# Editing a minibinder against an SMI1/KNR4 family protein

A tryptophan stands out in the site on this target, an SMI1/KNR4 family protein, where it shares a helical stretch with methionine, leucine and polar residues. The binder is a 64-residue minibinder.

Target sequence: MHSDPFFYSKEQRLMHRQWEKFEEWLKANKRAVLADLNPPADVAAVRDLQGKLRVVLPDDFIGCLKIHNGQRGEAEPLFGAHAFLPSRRVLMSWSTWNDLLEGGDFDGQEARPDGTVKPVWWSAGWIPFASNGGGDYLCLDMDPPTQGKMGQIIRVYHDVADRIVIAPGFGPWFDRFVNEKCS

Starting binder sequence: MTEKEKIVAEYFEKTYGTDLSKLYIKALVHQTKVVESGDFEEEDNPILYKMLKEILDLFKEKLN

Co-folded model of the target and the binder:
């Protein structure tokens, strides 16, 4: 396992190409946002994140973090209304809601997802990667029901019951977002 | 609501004019603990960190 270009998979090469396209667009249109992007997450940061979350993250999401470890948060959100979270903020967000779950704070809360998302208010397998700062997230769903897909992208709201699948995986989600933004 | 939760609710009403949900208030109280322990630092998010520190300062003032 190595980040050397000679060992990149097809998915990793696509991730790098989409980031190049996005960065060109940001350079032309949103320079403050480009300057707000963190350097790559290193191997230790990814290992620490996965260990504390107790999940193996999808390779395409790890590939994204290894290009930019989220944004610092001094500029506008990268992903529309949602800021791209660095690994430490992924962990803080996850631990906040997971501790509320373990403490029983969602008992009596009724979620109404479609049949492709687990019918719970929060799951320890939902890994927030983008946030609007108000408790709403885009998450990697690492705990889907049988009808859902491992690693599907879901939108989670802190104050309403909706849980919505927006893409079958991080790579497809990111490709669509970049193509739409940069067209 | 706990006393800390009341302080958070009042802070947001006074500072931003917003009425937060109960779950979000609980999440913010939890996040002040993460800041207090040092597991969340200013470099991670300067704006959120400053807000949480202001809330922590209010906890110290009102709960002494």
């Amino acid at each position: 396992m190595h980040s050397d270009p000679f060992f990149y998979s097809k998915e990793q090469r696509l991730m790098h190409r989409q980031w190049e396209k996005f960065e060109e667009w940001l350079k032309a249109n949103k320079r403050a946002v480009l300057a707000d992007l963190n350097p790559p997450a290193d191997v230790a940061a990814v290992r620490d994140l996965q260990g504390k979350l107790r999940v193996v993250l999808p390779d395409d999401f790890i590939g994204c973090l290894k290009i930019h470890n989220g944004q610092r948060g001094e500029a506008e959100p990268l992903f529309g209304a949602h800021a791209f979270l660095p690994s430490r903020r992924v962990l803080m967000s996850w631990s906040t809601w997971n501790d509320l779950l373990e403490g029983g704070d969602f008992d009596g809360q009724e979620a109404r997802p479609d049949g492709t998302v687990k019918p719970v208010w929060w799951s320890a397998g939902w890994i927030p990667f983008a946030s609007n700062g108000g408790g709403d997230y885009l998450c990697l769903d690492m705990d889907p029901p049988t009808q859902g897909k491992m690693g599907q992208i879901i939108r989670v709201y802190h104050d309403v019951a909706d849980r919505i699948v927006i893409a079958p995986g991080f790579g497809p989600w990111f490709d669509r977002f970049v193509n739409e933004k940069c067209s | 609501m706990t006393e800390k939760e009341k302080i958070v609710a009042e802070y947001f009403e006074k500072t931003y004019g917003t009425d937060l949900s109960k779950l979000y208030i609980k999440a913010l109280v939890h996040q002040t603990k993460v800041v207090e322990s040092g597991d969340f630092e200013e470099e991670d998010n300067p704006i959120l960190y400053k807000m949480l520190k202001e809330i922590l300062d209010l906890f110290k003032e009102k709960l002494n």

All structures and outcomes here are computed predictions, untested by experiment. Each round makes one edit to the working design, the best binder so far, and is compared with it.

## Round 1: Q31V

Binder Gln31, in helix 2, rests on target Met92 and Thr96. With Q31V, does the binder hold on any differently?

Yes, it is predicted to lose hold, and the edit is dropped. The variant cannot be placed reliably, so any reason is tentative: valine may be too short to reach this surface.

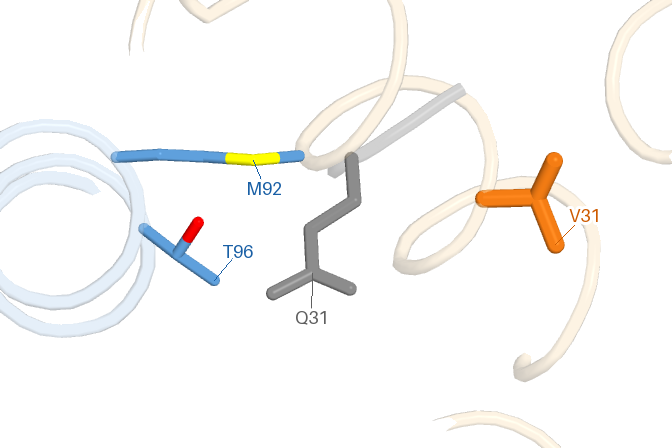
Q31V laid onto the earlier design's pose near target Met92 and Thr96, with the old side chain gray, the new one orange and target residues blue. In every panel, a dashed line is a polar contact in that particular model; some don't hold up in repeat predictions, and the text doesn't count them.

## Round 2: Y24Q

Binder Tyr24, in helix 2, hydrogen-bonds to the backbone of target Gly133 and lies against Gly134, Gly135 and His158. Does Y24Q weaken or strengthen the grip?

It strengthens the predicted grip and joins the working design. Gln24 hydrogen-bonds to target His158 and the Gly134 backbone, suggesting that a flexible amide suits these loops better than a bulky ring. Other contacts shift too: target Trp97 now meets binder Leu23 in place of Ala27.

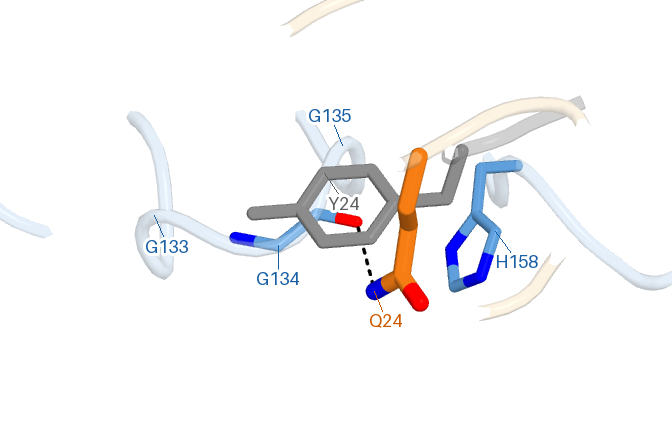
Y24Q beside target Gly133, Gly134, Gly135 and His158.

## Round 3: I47V

Binder Ile47, in helix 3, grazes target Gly73 and Glu74. If built, would I47V beat the working design at binding?

Probably not; they are predicted to be even, so Ile47 stays. Valine skims the same residues, and the missing methyl group seems to matter little.

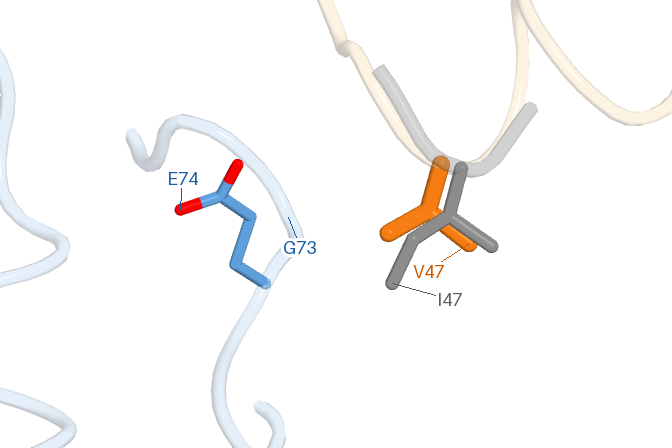
I47V beside target Gly73 and Glu74.

## Round 4: S21T

Binder Ser21, in a loop, only brushes target His158. After S21T, how well does the binder bind?

Better than before, by prediction, and the edit is kept. Thr21 rests against target His158 and hydrogen-bonds to it, while binder Gln24 gives up its own bond to that histidine. Threonine's branching may hold the hydroxyl in place while adding contact surface.

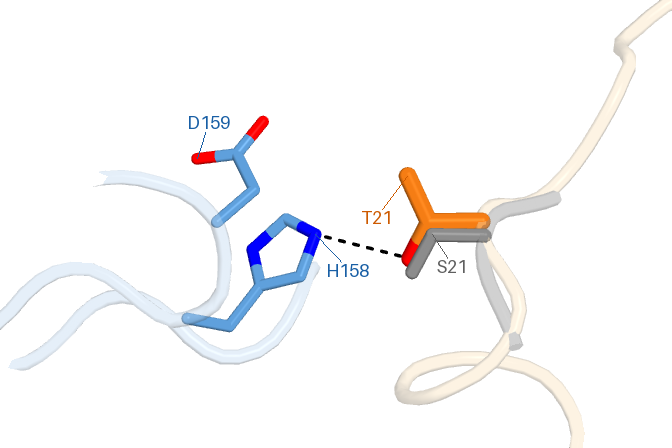
S21T beside target His158 and Asp159.

## Round 5: I47V

With Thr21 in place, binder Ile47 sits against target Glu74. What does I47V do to affinity now?

Nothing meaningful; computed affinity holds steady, and Ile47 remains. Valine makes only glancing contact with target Gly73 and Glu74, so the closer fit of isoleucine appears to be worth little.

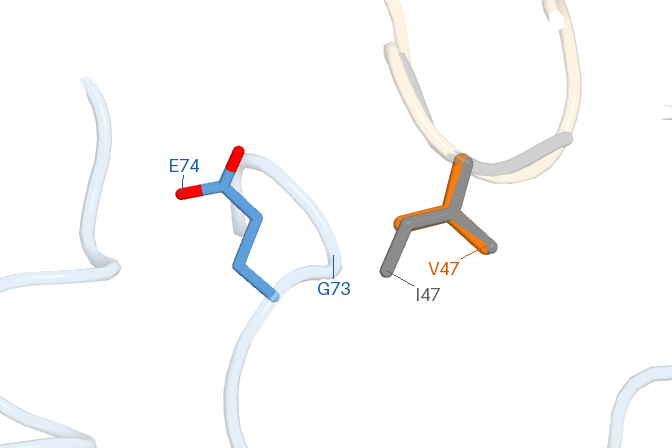
I47V near target Gly73 and Glu74.

## Round 6: A27W

In the current model, binder Ala27 in helix 2 lies against target Trp97. What happens to binding with A27W?

Predicted binding falls sharply, and alanine stays. No dependable bound structure emerges. A plausible inference is that tryptophan cannot fit where a methyl group already meets the target.

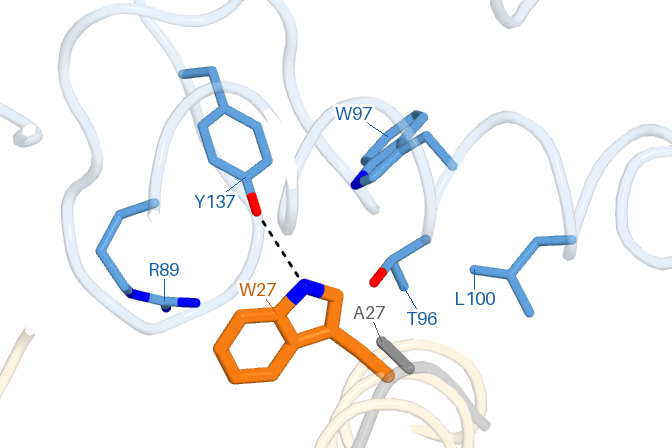
A27W with target Arg89, Thr96, Trp97, Leu100 and Tyr137.

## Round 7: E43D

Binder Glu43, in a loop, is just within reach of target Arg72. If we swap in E43D, does the hold change?

Not really; the modelled hold is as before, and the edit is set aside. Aspartate keeps both the negative charge and the faint contact with target Arg72.

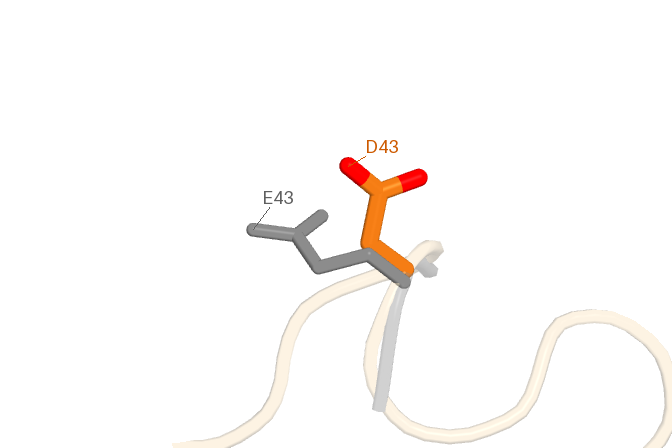
E43D, with no target residue close enough to draw.

## Round 8: E43Q

E43Q removes the charge from the same binder glutamate at the fringe of target Arg72. Does that weaken or strengthen the grip?

Neither; the predicted grip is essentially unchanged, and Glu43 stays. Glutamine finds no lasting contact, which suggests that this position contributes little, charged or not.

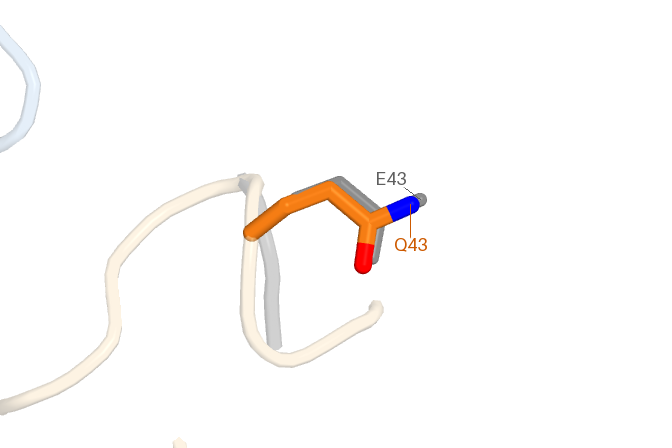
E43Q, with no target residue near enough to show.

## Round 9: E41L

Binder Glu41, in the same loop, lightly touches target Arg88. Would an E41L variant outdo the working design?

Probably not; they are expected to tie, so Glu41 remains. Leucine settles against target Arg88, perhaps trading charge attraction for nonpolar contact of similar value.

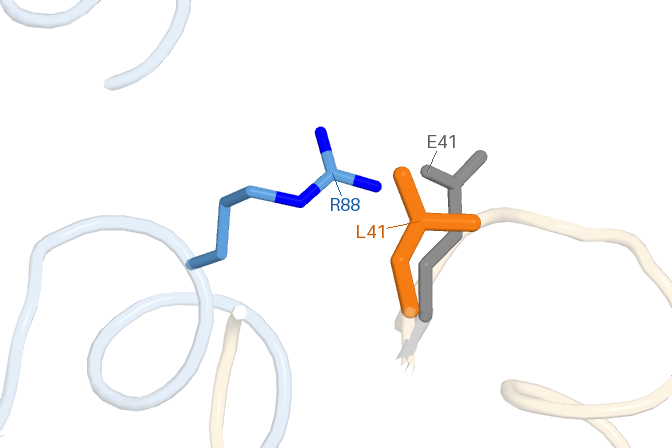
E41L beside target Arg88.

## Round 10: L48I

Binder Leu48, in helix 3, skims target Arg89 and Met92. How well does the binder bind after L48I?

About as well as before, by prediction, and Leu48 stays. Isoleucine leans on target Arg89, and binder Gln24 and Gln31 gain hydrogen bonds to target His158 and Thr96, respectively. These added contacts do not explain the tie.

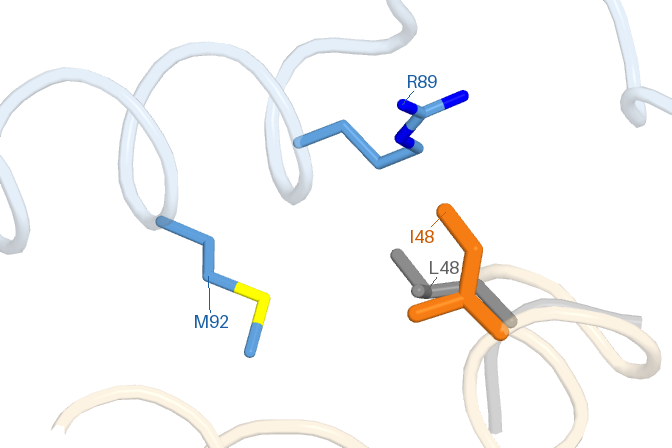
L48I beside target Arg89 and Met92.

## Round 11: K26I

Binder Lys26, in helix 2, lies along target Leu100 and Asp105, forming a salt bridge with the aspartate. What does K26I do to affinity?

It lowers predicted affinity greatly and is discarded. Isoleucine still meets target Leu100 but loses Asp105, and binder His30 and Ile47 also shed contacts. Lysine probably fits because it offers both a hydrocarbon stem for the leucine and a positive tip for the aspartate.

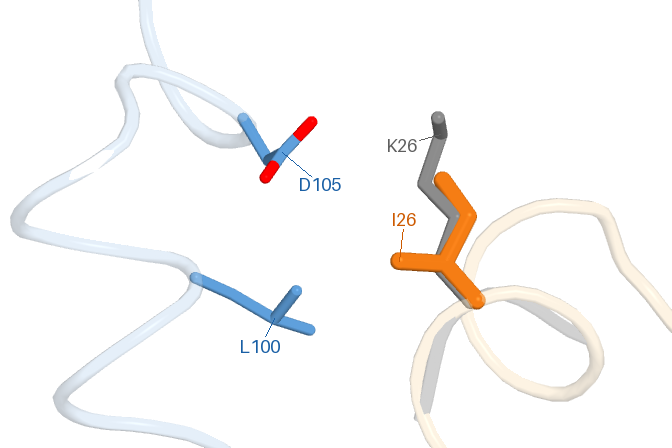
K26I beside target Leu100 and Asp105.

## Round 12: L23F

Binder Leu23, in helix 2, contacts target Trp97, Phe106 and His158. What happens to binding in the L23F variant?

Predicted binding rises greatly, and Phe23 enters the working design. It keeps those contacts and also reaches target Leu100 and Gly135, although binder Gln24 no longer rests on target His158. The broad ring likely fills this largely aromatic pocket more completely.

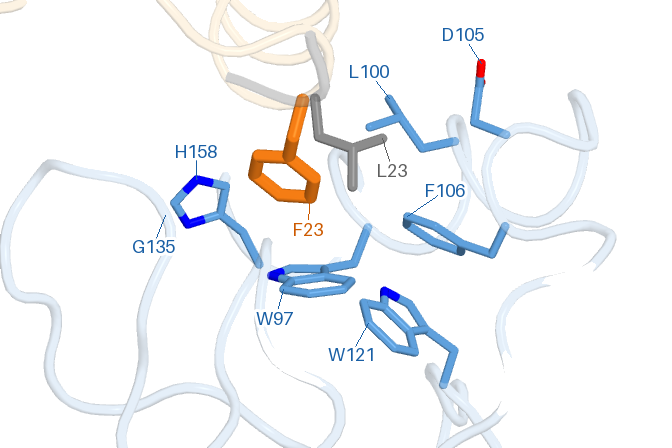
L23F among target Trp97, Leu100, Phe106, Gly135 and His158.

## Round 13: P46W

Binder Pro46, in helix 3, sits against target Arg72. With P46W, does the binder hold on any differently?

Yes, it is predicted to lose much of its hold, so proline stays. Tryptophan makes no stable contact, binder Glu41 loses a salt bridge to target Arg88, and binder Ile47 slips off target Glu74. Proline's rigidity may help position this whole stretch.

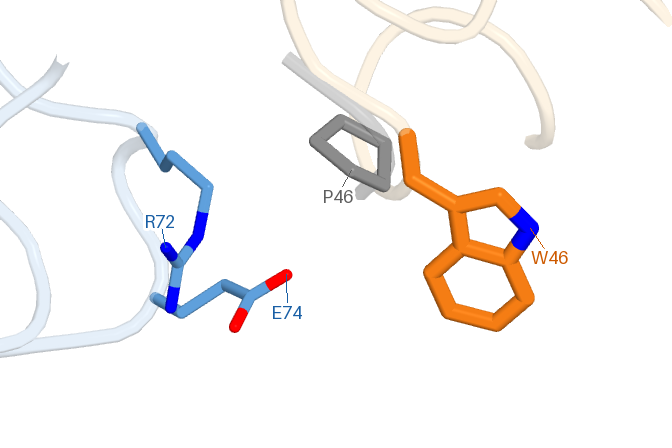
P46W with target Arg72 and Glu74.

## Round 14: F23N

Binder Phe23 nestles among target Trp97, Leu100, Phe106, Gly135 and His158. Does F23N weaken or strengthen the grip?

It weakens the predicted grip severely, and Phe23 stays. Asparagine still touches target Trp97 and Phe106 and hydrogen-bonds to Gln109 and the His158 backbone, but misses Leu100 and Gly135. The new bonds apparently cannot repay the lost nonpolar burial.

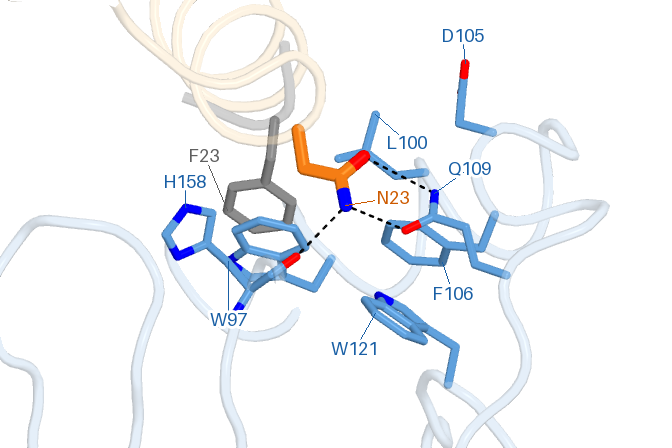
F23N among target Trp97, Leu100, Phe106, Gln109 and His158.

## Round 15: D39E

Binder Asp39, in a loop, makes marginal contact with target Lys52 and Arg88. If built, would D39E beat the working design?

Probably not; the predictions are level, and Asp39 remains. Glutamate merely brushes target Arg88, so its extra length seems to offer nothing here.

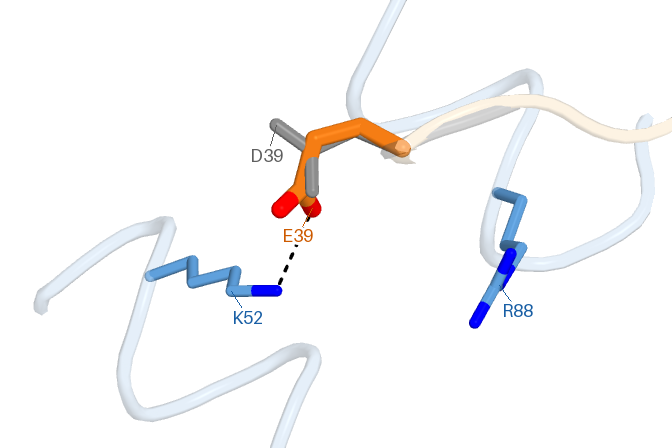
D39E near target Lys52 and Arg88.

## Round 16: F23I

The ring of binder Phe23 spans target Trp97, Leu100, Phe106, Gly135 and His158. After F23I, how well does the binder bind?

Far less well, by prediction, and the edit is dropped. Isoleucine reaches only target Trp97 and Phe106, and renewed contact between binder Gln24 and target His158 does not compensate. Being nonpolar appears insufficient without the ring's size and shape.

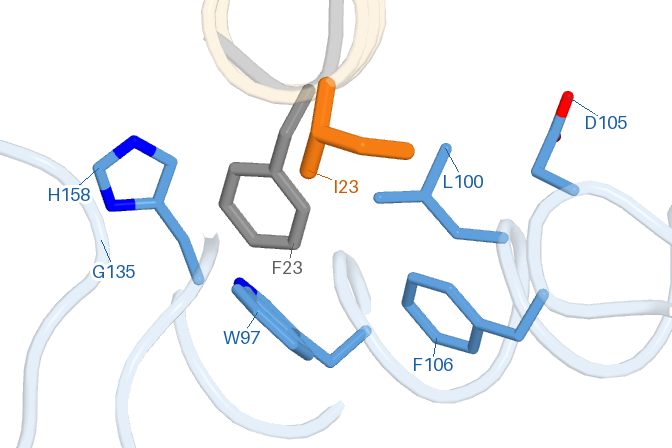
F23I among target Trp97, Leu100, Phe106, Gly135 and His158.

## The final design: S21T+L23F+Y24Q

The best design overall carries S21T+L23F+Y24Q. It is predicted to bind far better than the start, with a confidently modelled interface.

Final binder sequence: MTEKEKIVAEYFEKTYGTDLTKFQIKALVHQTKVVESGDFEEEDNPILYKMLKEILDLFKEKLN

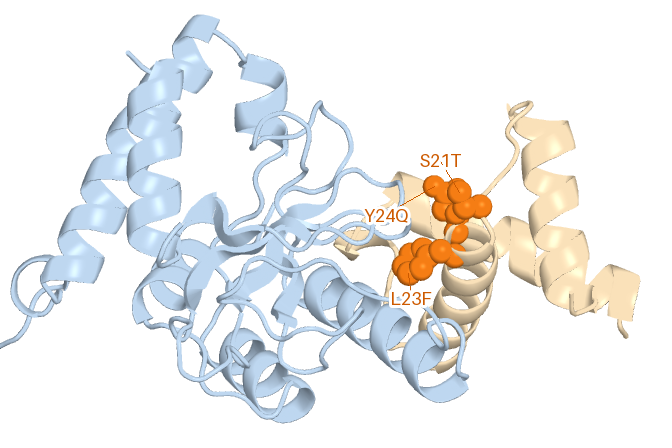
The whole final complex, with the target pale blue, the binder pale orange and the side chains changed by S21T+L23F+Y24Q as orange spheres.

## What this target wants

The predictions favor an interface built on binder helix 2, with phenylalanine at position 23 filling the pocket by target Trp97 and Phe106, and lysine at 26 pairing with target Asp105. Beside them, they favor modest hydrogen-bonding side chains: threonine at 21 for target His158 and glutamine at 24 for the target's Gly134 backbone. Position 27 fares better small, Gln31 is preferred to valine against target Met92, and Pro46 to tryptophan by target Arg72.

Binder His30 bonds to target Ser95 and Asp99, binder Val34 and Phe40 cover target Met92, and binder Asp44 pairs with target Arg88, though no edit tests their importance. The edits tried at binder positions 39, 41, 43, 47 and 48 leave predicted binding about the same.

The predictions argue against tryptophan at 27 or 46, against removing the lysine at 26, and against trading the ring at 23 for a smaller side chain, even one that adds hydrogen bonds.